Side-chain changes in a minibinder against a UPAR/Ly6 domain protein

The starting design is a 63-residue minibinder that lays a strand and a helix against a UPAR/Ly6 domain-containing protein from notothenioid fish. All structures and changes in binding described here come from computation, not experiment.

Target sequence: MHFITLILGTVLLNQAYSLECHCSQGSVCTNSKIECPSGQSCSSERHVSYSDGSKMSDVNLKGCALPERCVNRSMNLGVVQTLISSSCCTTKLCNSANAPEPVQSQRNGKSCFSCVGQTCTSSLACTGNQEFCYSASVTVDGQPIPVRGCVPKEMCQGHSSCCEGDLCNSASSTSAGLLLLMAPLLSLGLLS

Starting design: QKFEPSSFWPFSAEINGKTYSISFYFYEYYDDDDEETKKEKEELNEKNFKELIAFIIKFKKEQ

Here is the predicted structure of the unmutated complex.
């Protein structure tokens, strides 16, 4: 009984332990520390955003991460490019060091459209794990602004705003300008 | 909040010696999420990502 109870207690303690990590944000981040759920690692990330070759933002982020976030990643939306370096570890408080400044990955052979103002005919060479093209319209000061570029898979989870294939993010969901012209004509003239 | 936040995108920039910081939360899909939950997370993530992009564009214009 006593010997069995001691063995069971040891097993339960191991199963009950959460991984303690450093953290930098969030309401559950207490004294820069957090208990990470089972299946997650301590993480240290550095997010650096650029516009026209100039650094706009450079932020260190510490916390918990699922394994899928334990990779370097990036996106390029023309107007902004963000690079993320990520380090994960699995021992108590192991994420004390900041992640290194991210480096631009090599071109991956894929291409996507990008926008300059309202014109979205420019092309971007995608890099690293930017395997999808992105297309959306965002509202800034009441004005819709088109955004297109290269994004990694995690920015596309279930989104209709992404497509796979070179330059697949054209200005229209219909094929080239002929179908776009035919669709409005059918809507306005022939249906009436 | 209905879902556990699982990741976020920080942005921090300085204007005239003052630091302005913002973070957007993104919700990751888990294996035990049902289809309704995945759709709700998809909608939130798209909204939050568009808000992040809009913020960056506005900040750039004000530089």
């Amino acid at each position: 009984m006593h010997f069995i109870t001691l063995i069971l207690g040891t097993v339960l303690l191991n199963q009950a332990y959460s991984l303690e990590c450093h953290c930098s944000q969030g309401s559950v981040c207490t004294n820069s520390k957090i208990e990470c759920p089972s299946g997650q690692s301590c993480s240290s990330e550095r997010h650096v955003s650029y516009s026209d070759g100039s650094k706009m933002s450079d932020v260190n982020l510490k916390g918990c991460a699922l394994p899928e976030r334990c990779v370097n990643r990036s996106m390029n939306l023309g107007v902004v490019q963000t690079l993320i370096s990520s380090s994960c570890c699995t021992t108590k408080l192991c994420n004390s060091a900041n992640a290194p400044e991210p480096v631009q990955s090599q071109r991956n052979g894929k291409s996507c459209f990008s926008c300059v103002g309202q014109t979205c005919t420019s092309s971007l060479a995608c890099t690293g794990n930017q395997e999808f093209c992105y297309s959306a319209s965002v509202t800034v000061d009441g004005q819709p602004i088109p955004v297109r570029g290269c994004v990694p898979k995690e920015m596309c989870q279930g989104h209709s705003s992404c497509c796979e294939g070179d330059l697949c993010n054209s200005a229209s969901s219909t094929s080239a300008g002929l179908l776009l012209l035919m669709a409005p004509l059918l809507s306005l003239g022939l249906l009436s | 909040q209905k879902f556990e936040p699982s990741s976020f995108w920080p942005f921090s920039a300085e204007i005239n010696g003052k630091t302005y910081s913002i973070s957007f939360y993104f919700y990751e899909y888990y294996d035990d999420d049902d289809e309704e939950t995945k759709k709700e997370k998809e909608e939130l993530n798209e909204k939050n990502f568009k808000e992040l992009i809009a913020f960056i564009i506005k900040f750039k214009k004000e530089q």

The binder's first strand makes a backbone hydrogen bond from Ser12 to target Ser57, while its Trp9, Pro10 and Phe11 cover largely nonpolar surface. The helix sets Phe49, Ile53 and Ile57 against hydrophobic target side chains, and its Lys58 and Lys60 pair with target Asp141 and Asp52. This design is the first running best.

1. The first candidate changes Phe26 to Val in the binder's second strand, where the ring has no steady target contact. Computed binding stays about the same, and the mutation is set aside. The valine grazes target Arg69 and Glu154. Binder Trp9 gains a hydrogen bond to target Glu154 while binder Ser23 loses one to target Gln25, perhaps an even trade.

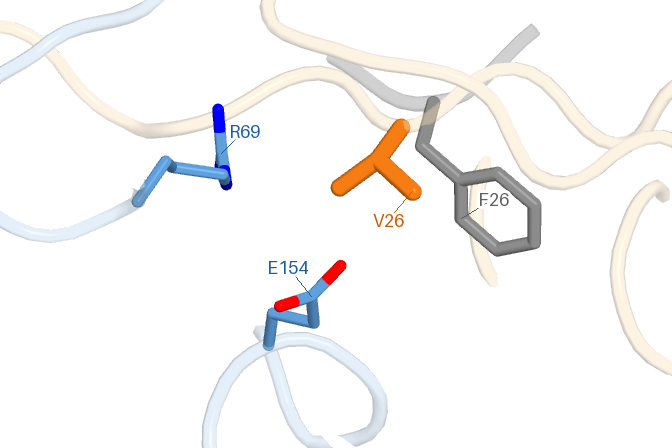
Phe26 to Val, with the old side chain gray, the new one orange, and target Arg69 and Glu154 blue. Each close-up shows one of several predicted models, with close polar atoms joined by dashes; the text counts only contacts that most of the models share.

2. Ser7 to Gln lengthens a first-strand residue that rests against target Arg69. There is little change in computed binding, so serine stays. Glutamine meets the same arginine, and its extra reach finds no new partner.

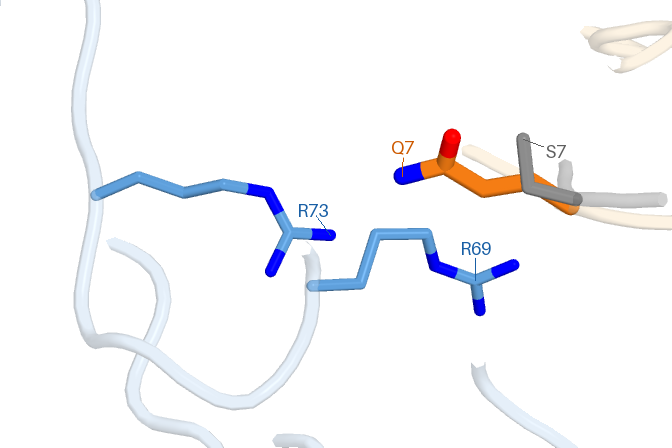
Ser7 to Gln, with target Arg69 and Arg73.

3. In the helix, Glu42 to Gln neutralizes a residue that touches target Gly158 and hydrogen-bonds to the backbone of target His159. Computed binding holds level, and the running best stands. Glutamine lies along target Gln157, Gly158 and His159, which may offset losing the hydrogen bond.

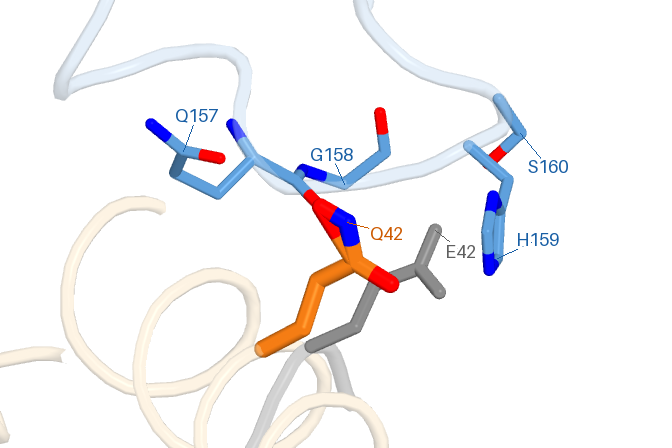
Glu42 to Gln, beside target Gln157 through Ser160.

4. Ser6 to Glu puts a charge on a first-strand position that just brushes target Arg69. Computed binding hardly moves, and the mutation is dropped. Although glutamate can pair with arginine, this one makes no lasting target contact.

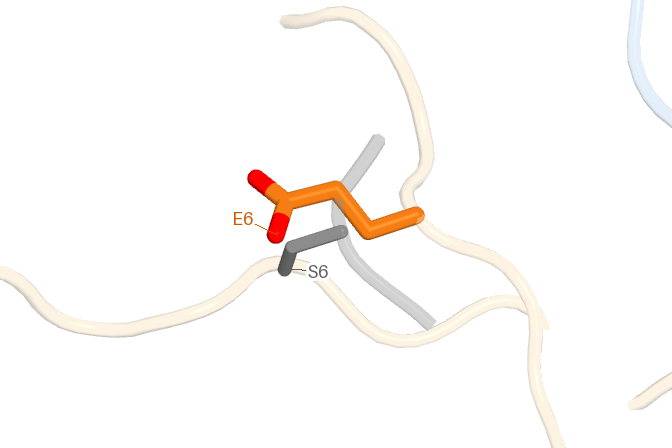
Ser6 to Glu, with no target residue near enough to show.

5. This candidate combines Pro10 to Ile with Phe49 to Leu. The strand proline sits on target His47, Val59 and Leu61, and the helix phenylalanine on target Met75, Tyr134 and Met155. Computed binding is essentially unchanged, and neither mutation is kept. Isoleucine retains proline's partners and, having the amide hydrogen that proline lacks, adds a backbone hydrogen bond to target His47. The smaller leucine loses target Met75, so a gain and a loss may cancel.

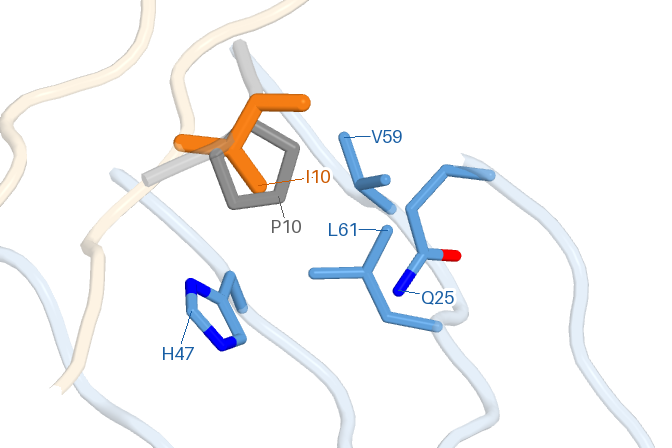
Pro10 to Ile, among target Gln25, His47, Val59 and Leu61.

6. Phe8 to His alters a strand residue lying on target Gln25 and Leu61, while Ile56 to Val shortens a helix residue on target Met56 and Val80. The pair leaves computed binding about where it was and is not adopted. Histidine gives up the leucine but hydrogen-bonds to target Gln25, and valine keeps both partners, suggesting some tolerance at each site.

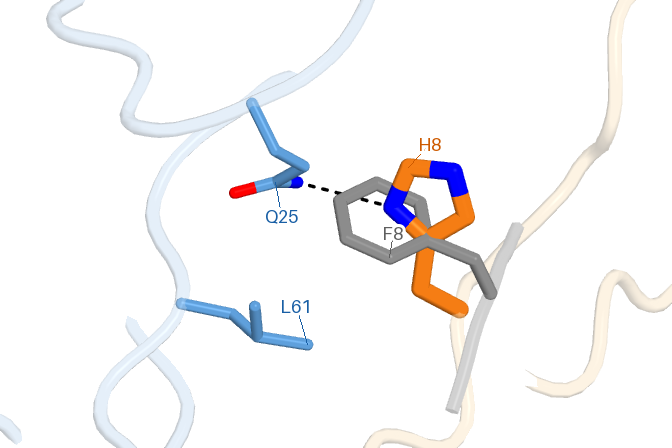
Phe8 to His, with target Gln25 and Leu61.

7. Ala13 to Gly, at a first-strand position skimming target Met56, is paired with Phe26 to Val, where the ring has no steady partner. Computed binding goes up, and both mutations enter the running best. Glycine still skims that methionine, and valine lightly touches target Glu154. Binder Trp9 hydrogen-bonds to the same glutamate, but it also does so in candidate 1 without benefit. The gain therefore seems to need the change at position 13, alone or in combination, though the contacts do not show why.

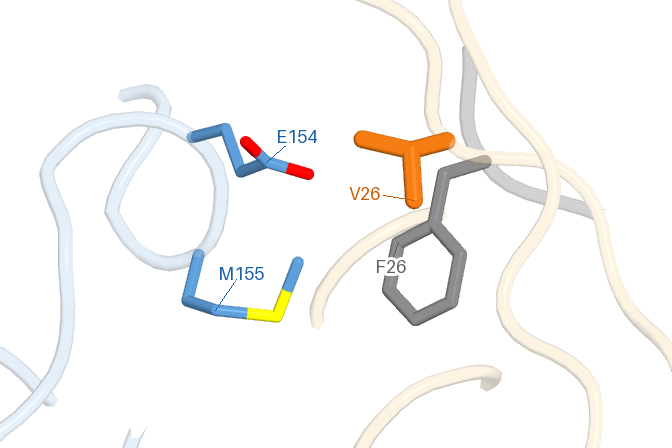
Phe26 to Val, with target Glu154 and Met155.

8. Lys58 to Asn replaces a helix residue that leans on target Val140 and forms a salt bridge with target Asp141. Computed binding is much the same, and lysine remains. Asparagine scarcely reaches either partner, so this bridge probably contributes little, as is common where water competes for the charges.

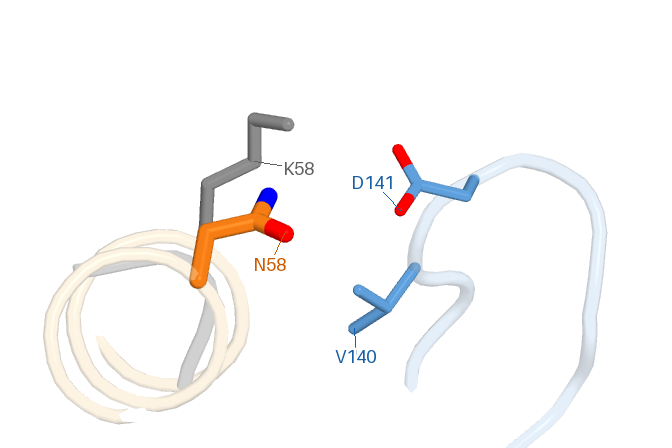
Lys58 to Asn, with target Val140 and Asp141.

9. Phe11 to Ala comes together with Glu28 to Ser. The strand phenylalanine covers target Ser49, Met56 and Ser57, and the loop glutamate lies near the like charge of target Glu68. Computed binding goes down sharply, and both mutations are discarded. Alanine only grazes target Ser57, serine only grazes target Gln157, and binder Lys60 loses its hold on target Ser51. Lost aromatic packing is the likeliest cause, although neither mutation is tested alone.

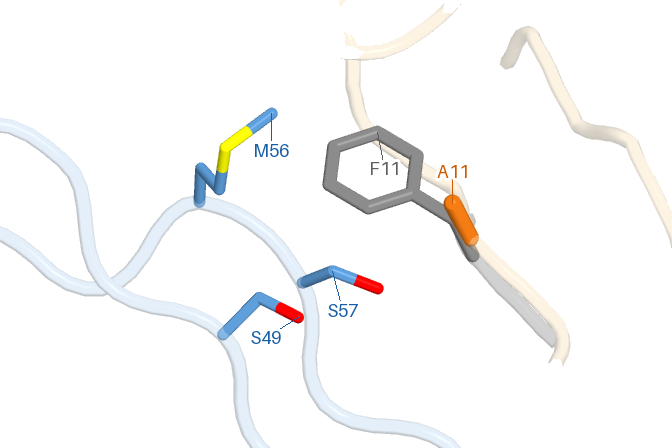
Phe11 to Ala, with target Ser49, Met56 and Ser57.

10. Gly13 to Tyr puts a large ring where glycine has only a glancing contact with target Met56. No real shift in computed binding follows, so glycine stays. Tyrosine finds no steady partner; binder Ser12 gains hydrogen bonds to target Ser57 and Asp58, while binder Trp9 loses its bond to target Glu154. The gain in candidate 7 apparently does not require glycine specifically.

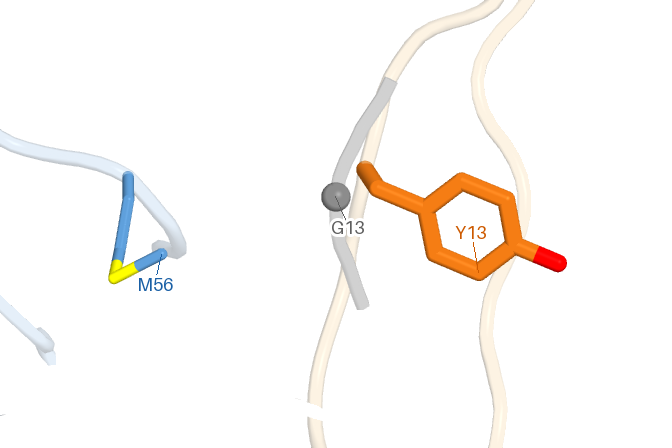
Gly13 to Tyr, with target Met56.

11. Tyr30 to Glu changes a binder loop residue that has no steady target contact. Computed binding goes up, making this candidate the running best. Glutamate also lacks a steady partner, but binder Val26 now settles against target Glu154, and binder Glu46 against target His159. A charged residue may suit this loop better, though the contacts offer no direct explanation.

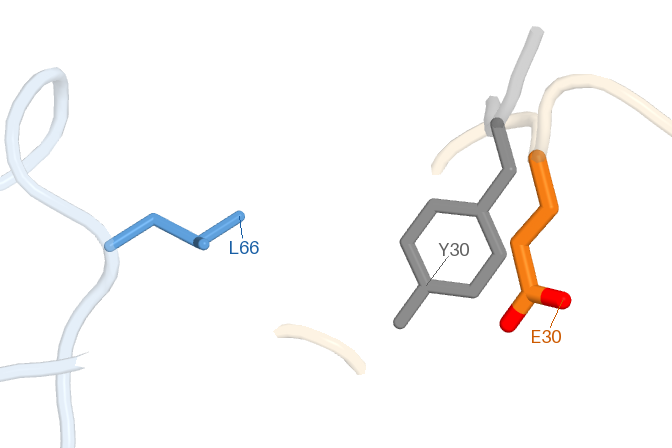
Tyr30 to Glu, with target Leu66.

12. Near the end of the helix, Lys60 to Tyr replaces a side chain that hydrogen-bonds to target Ser51 and forms a salt bridge with target Asp52. Computed binding goes down by a wide margin, and lysine is retained. The ring lies against target Ser51, Met56 and Val79 but makes neither polar interaction, and binder Lys61 loses its bridge to target Asp141. Added packing seems a poor substitute for charge pairing here.

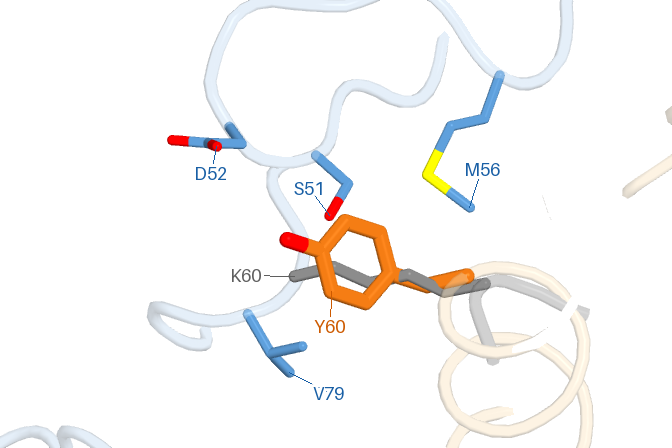
Lys60 to Tyr, among target Ser51, Asp52, Met56 and Val79.

13. Glu46 to Asn shortens a helix residue that hydrogen-bonds to target His159 and Ser161. Computed binding remains about level, and the running best stands. Asparagine barely reaches either residue, which suggests that those bonds add little net stability.

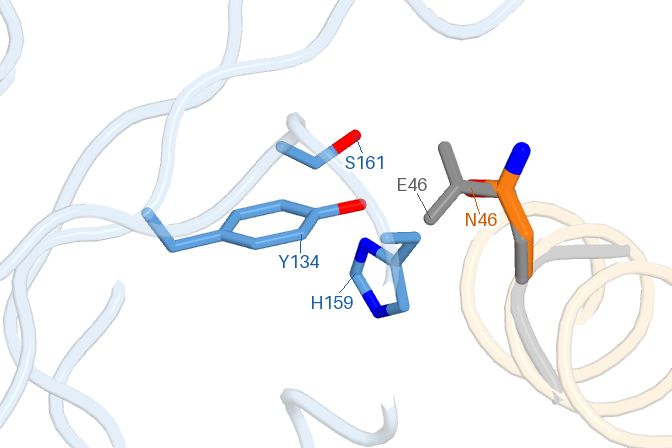
Glu46 to Asn, with target Tyr134, His159 and Ser161.

14. In the binder's loop, Tyr29 to Asp removes a side chain that rests on target Gln157 and hydrogen-bonds to its backbone. The effect on computed binding is negligible, and tyrosine stays. Aspartate has no steady contact, while binder Ser7 gains a hydrogen bond to target Glu154. Either that compensates, or the tyrosine's contacts matter little.

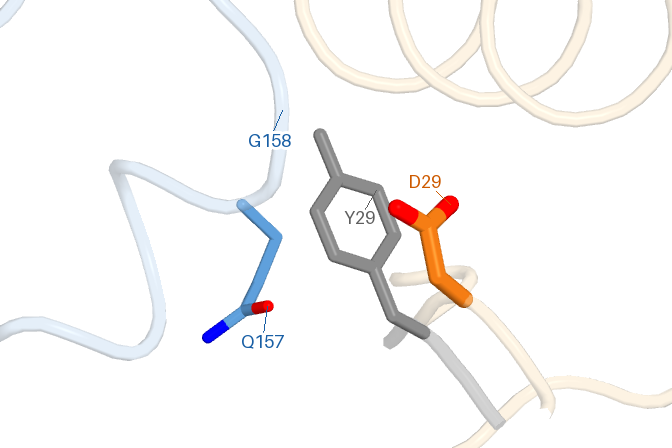
Tyr29 to Asp, with target Gln157 and Gly158.

15. Phe24 to Ala trims a second-strand residue that presses on target Met155. Computed binding goes up, and the mutation joins the running best. Alanine has no steady target contact, and binder residues 26, 28 and 29 lose some packing, but binder Ser23 gains a hydrogen bond to target Gln25. Removing the ring may let the sheet sit more comfortably, though the contacts alone do not account for the gain.

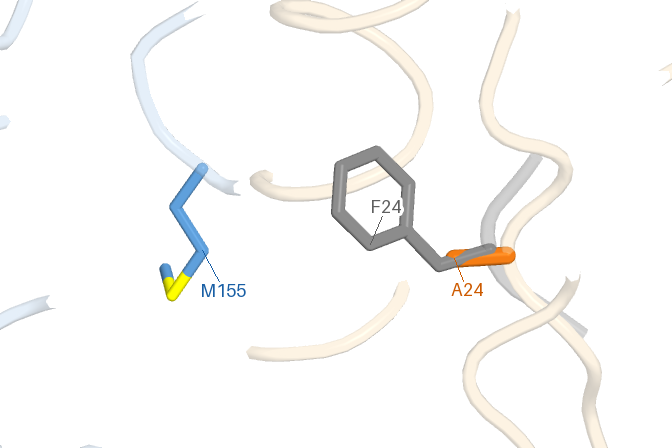
Phe24 to Ala, with target Met155.

16. Phe8 to Ser removes a first-strand ring lying against target Gln25 and Gly26. Computed binding shows no clear change, and phenylalanine is kept. Serine hydrogen-bonds to target Gln25, as histidine does in candidate 6, so a polar contact can apparently stand in for packing here.

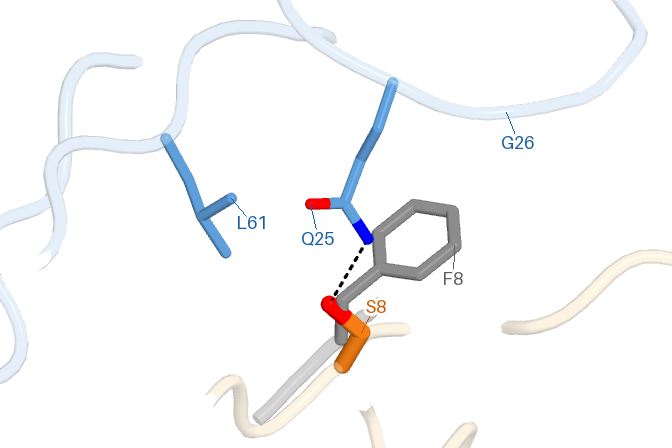
Phe8 to Ser, with target Gln25, Gly26 and Leu61.

The best design overall is candidate 15, which carries Ala13 to Gly, Phe24 to Ala, Phe26 to Val and Tyr30 to Glu. Its computed binding is far above that of the starting design, and its interface is predicted with confidence.

Final design: QKFEPSSFWPFSGEINGKTYSISAYVYEYEDDDDEETKKEKEELNEKNFKELIAFIIKFKKEQ

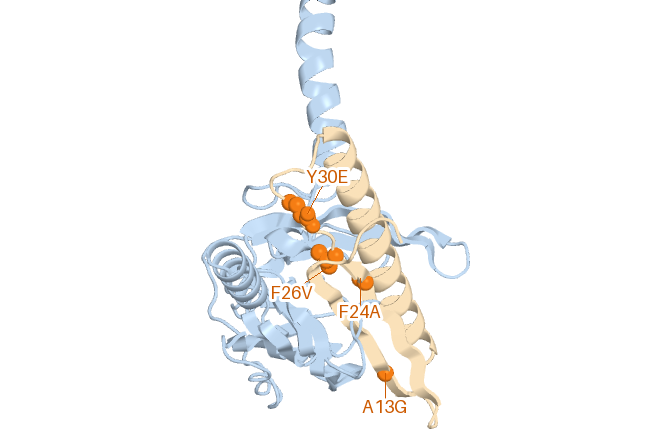
The final complex, with the target pale blue, the binder pale orange, and side chains that differ from the start as orange spheres.

The predictions favor a binder that pairs a strand with target Ser57 and covers the neighboring hydrophobic surface. On that strand, Trp9 lies against target Met75, Ile84 and Met155, position 10 appears to accept proline or isoleucine, and position 11 probably needs a large nonpolar side chain beside target Met56. On the helix, Ile53 and Ile57 cover a patch that includes target Leu77, Val79, Val138 and Val140. The case for these isoleucines and for Trp9 rests on modelled contacts, since none is mutated. Binder position 60 favors lysine, whose positive, hydrogen-bonding tip suits target Ser51 and Asp52.

Around this core, the predictions favor alanine over phenylalanine at binder position 24, glutamate over tyrosine at 30, and Gly13 together with Val26, although none of these grips the target directly. Binder positions 6, 7, 8, 29, 42, 46 and 58 tolerate the polar replacements tried. The changes to avoid, for the sake of predicted binding, are trading the charge of Lys60 for an aromatic ring and, most likely, stripping the ring from Phe11.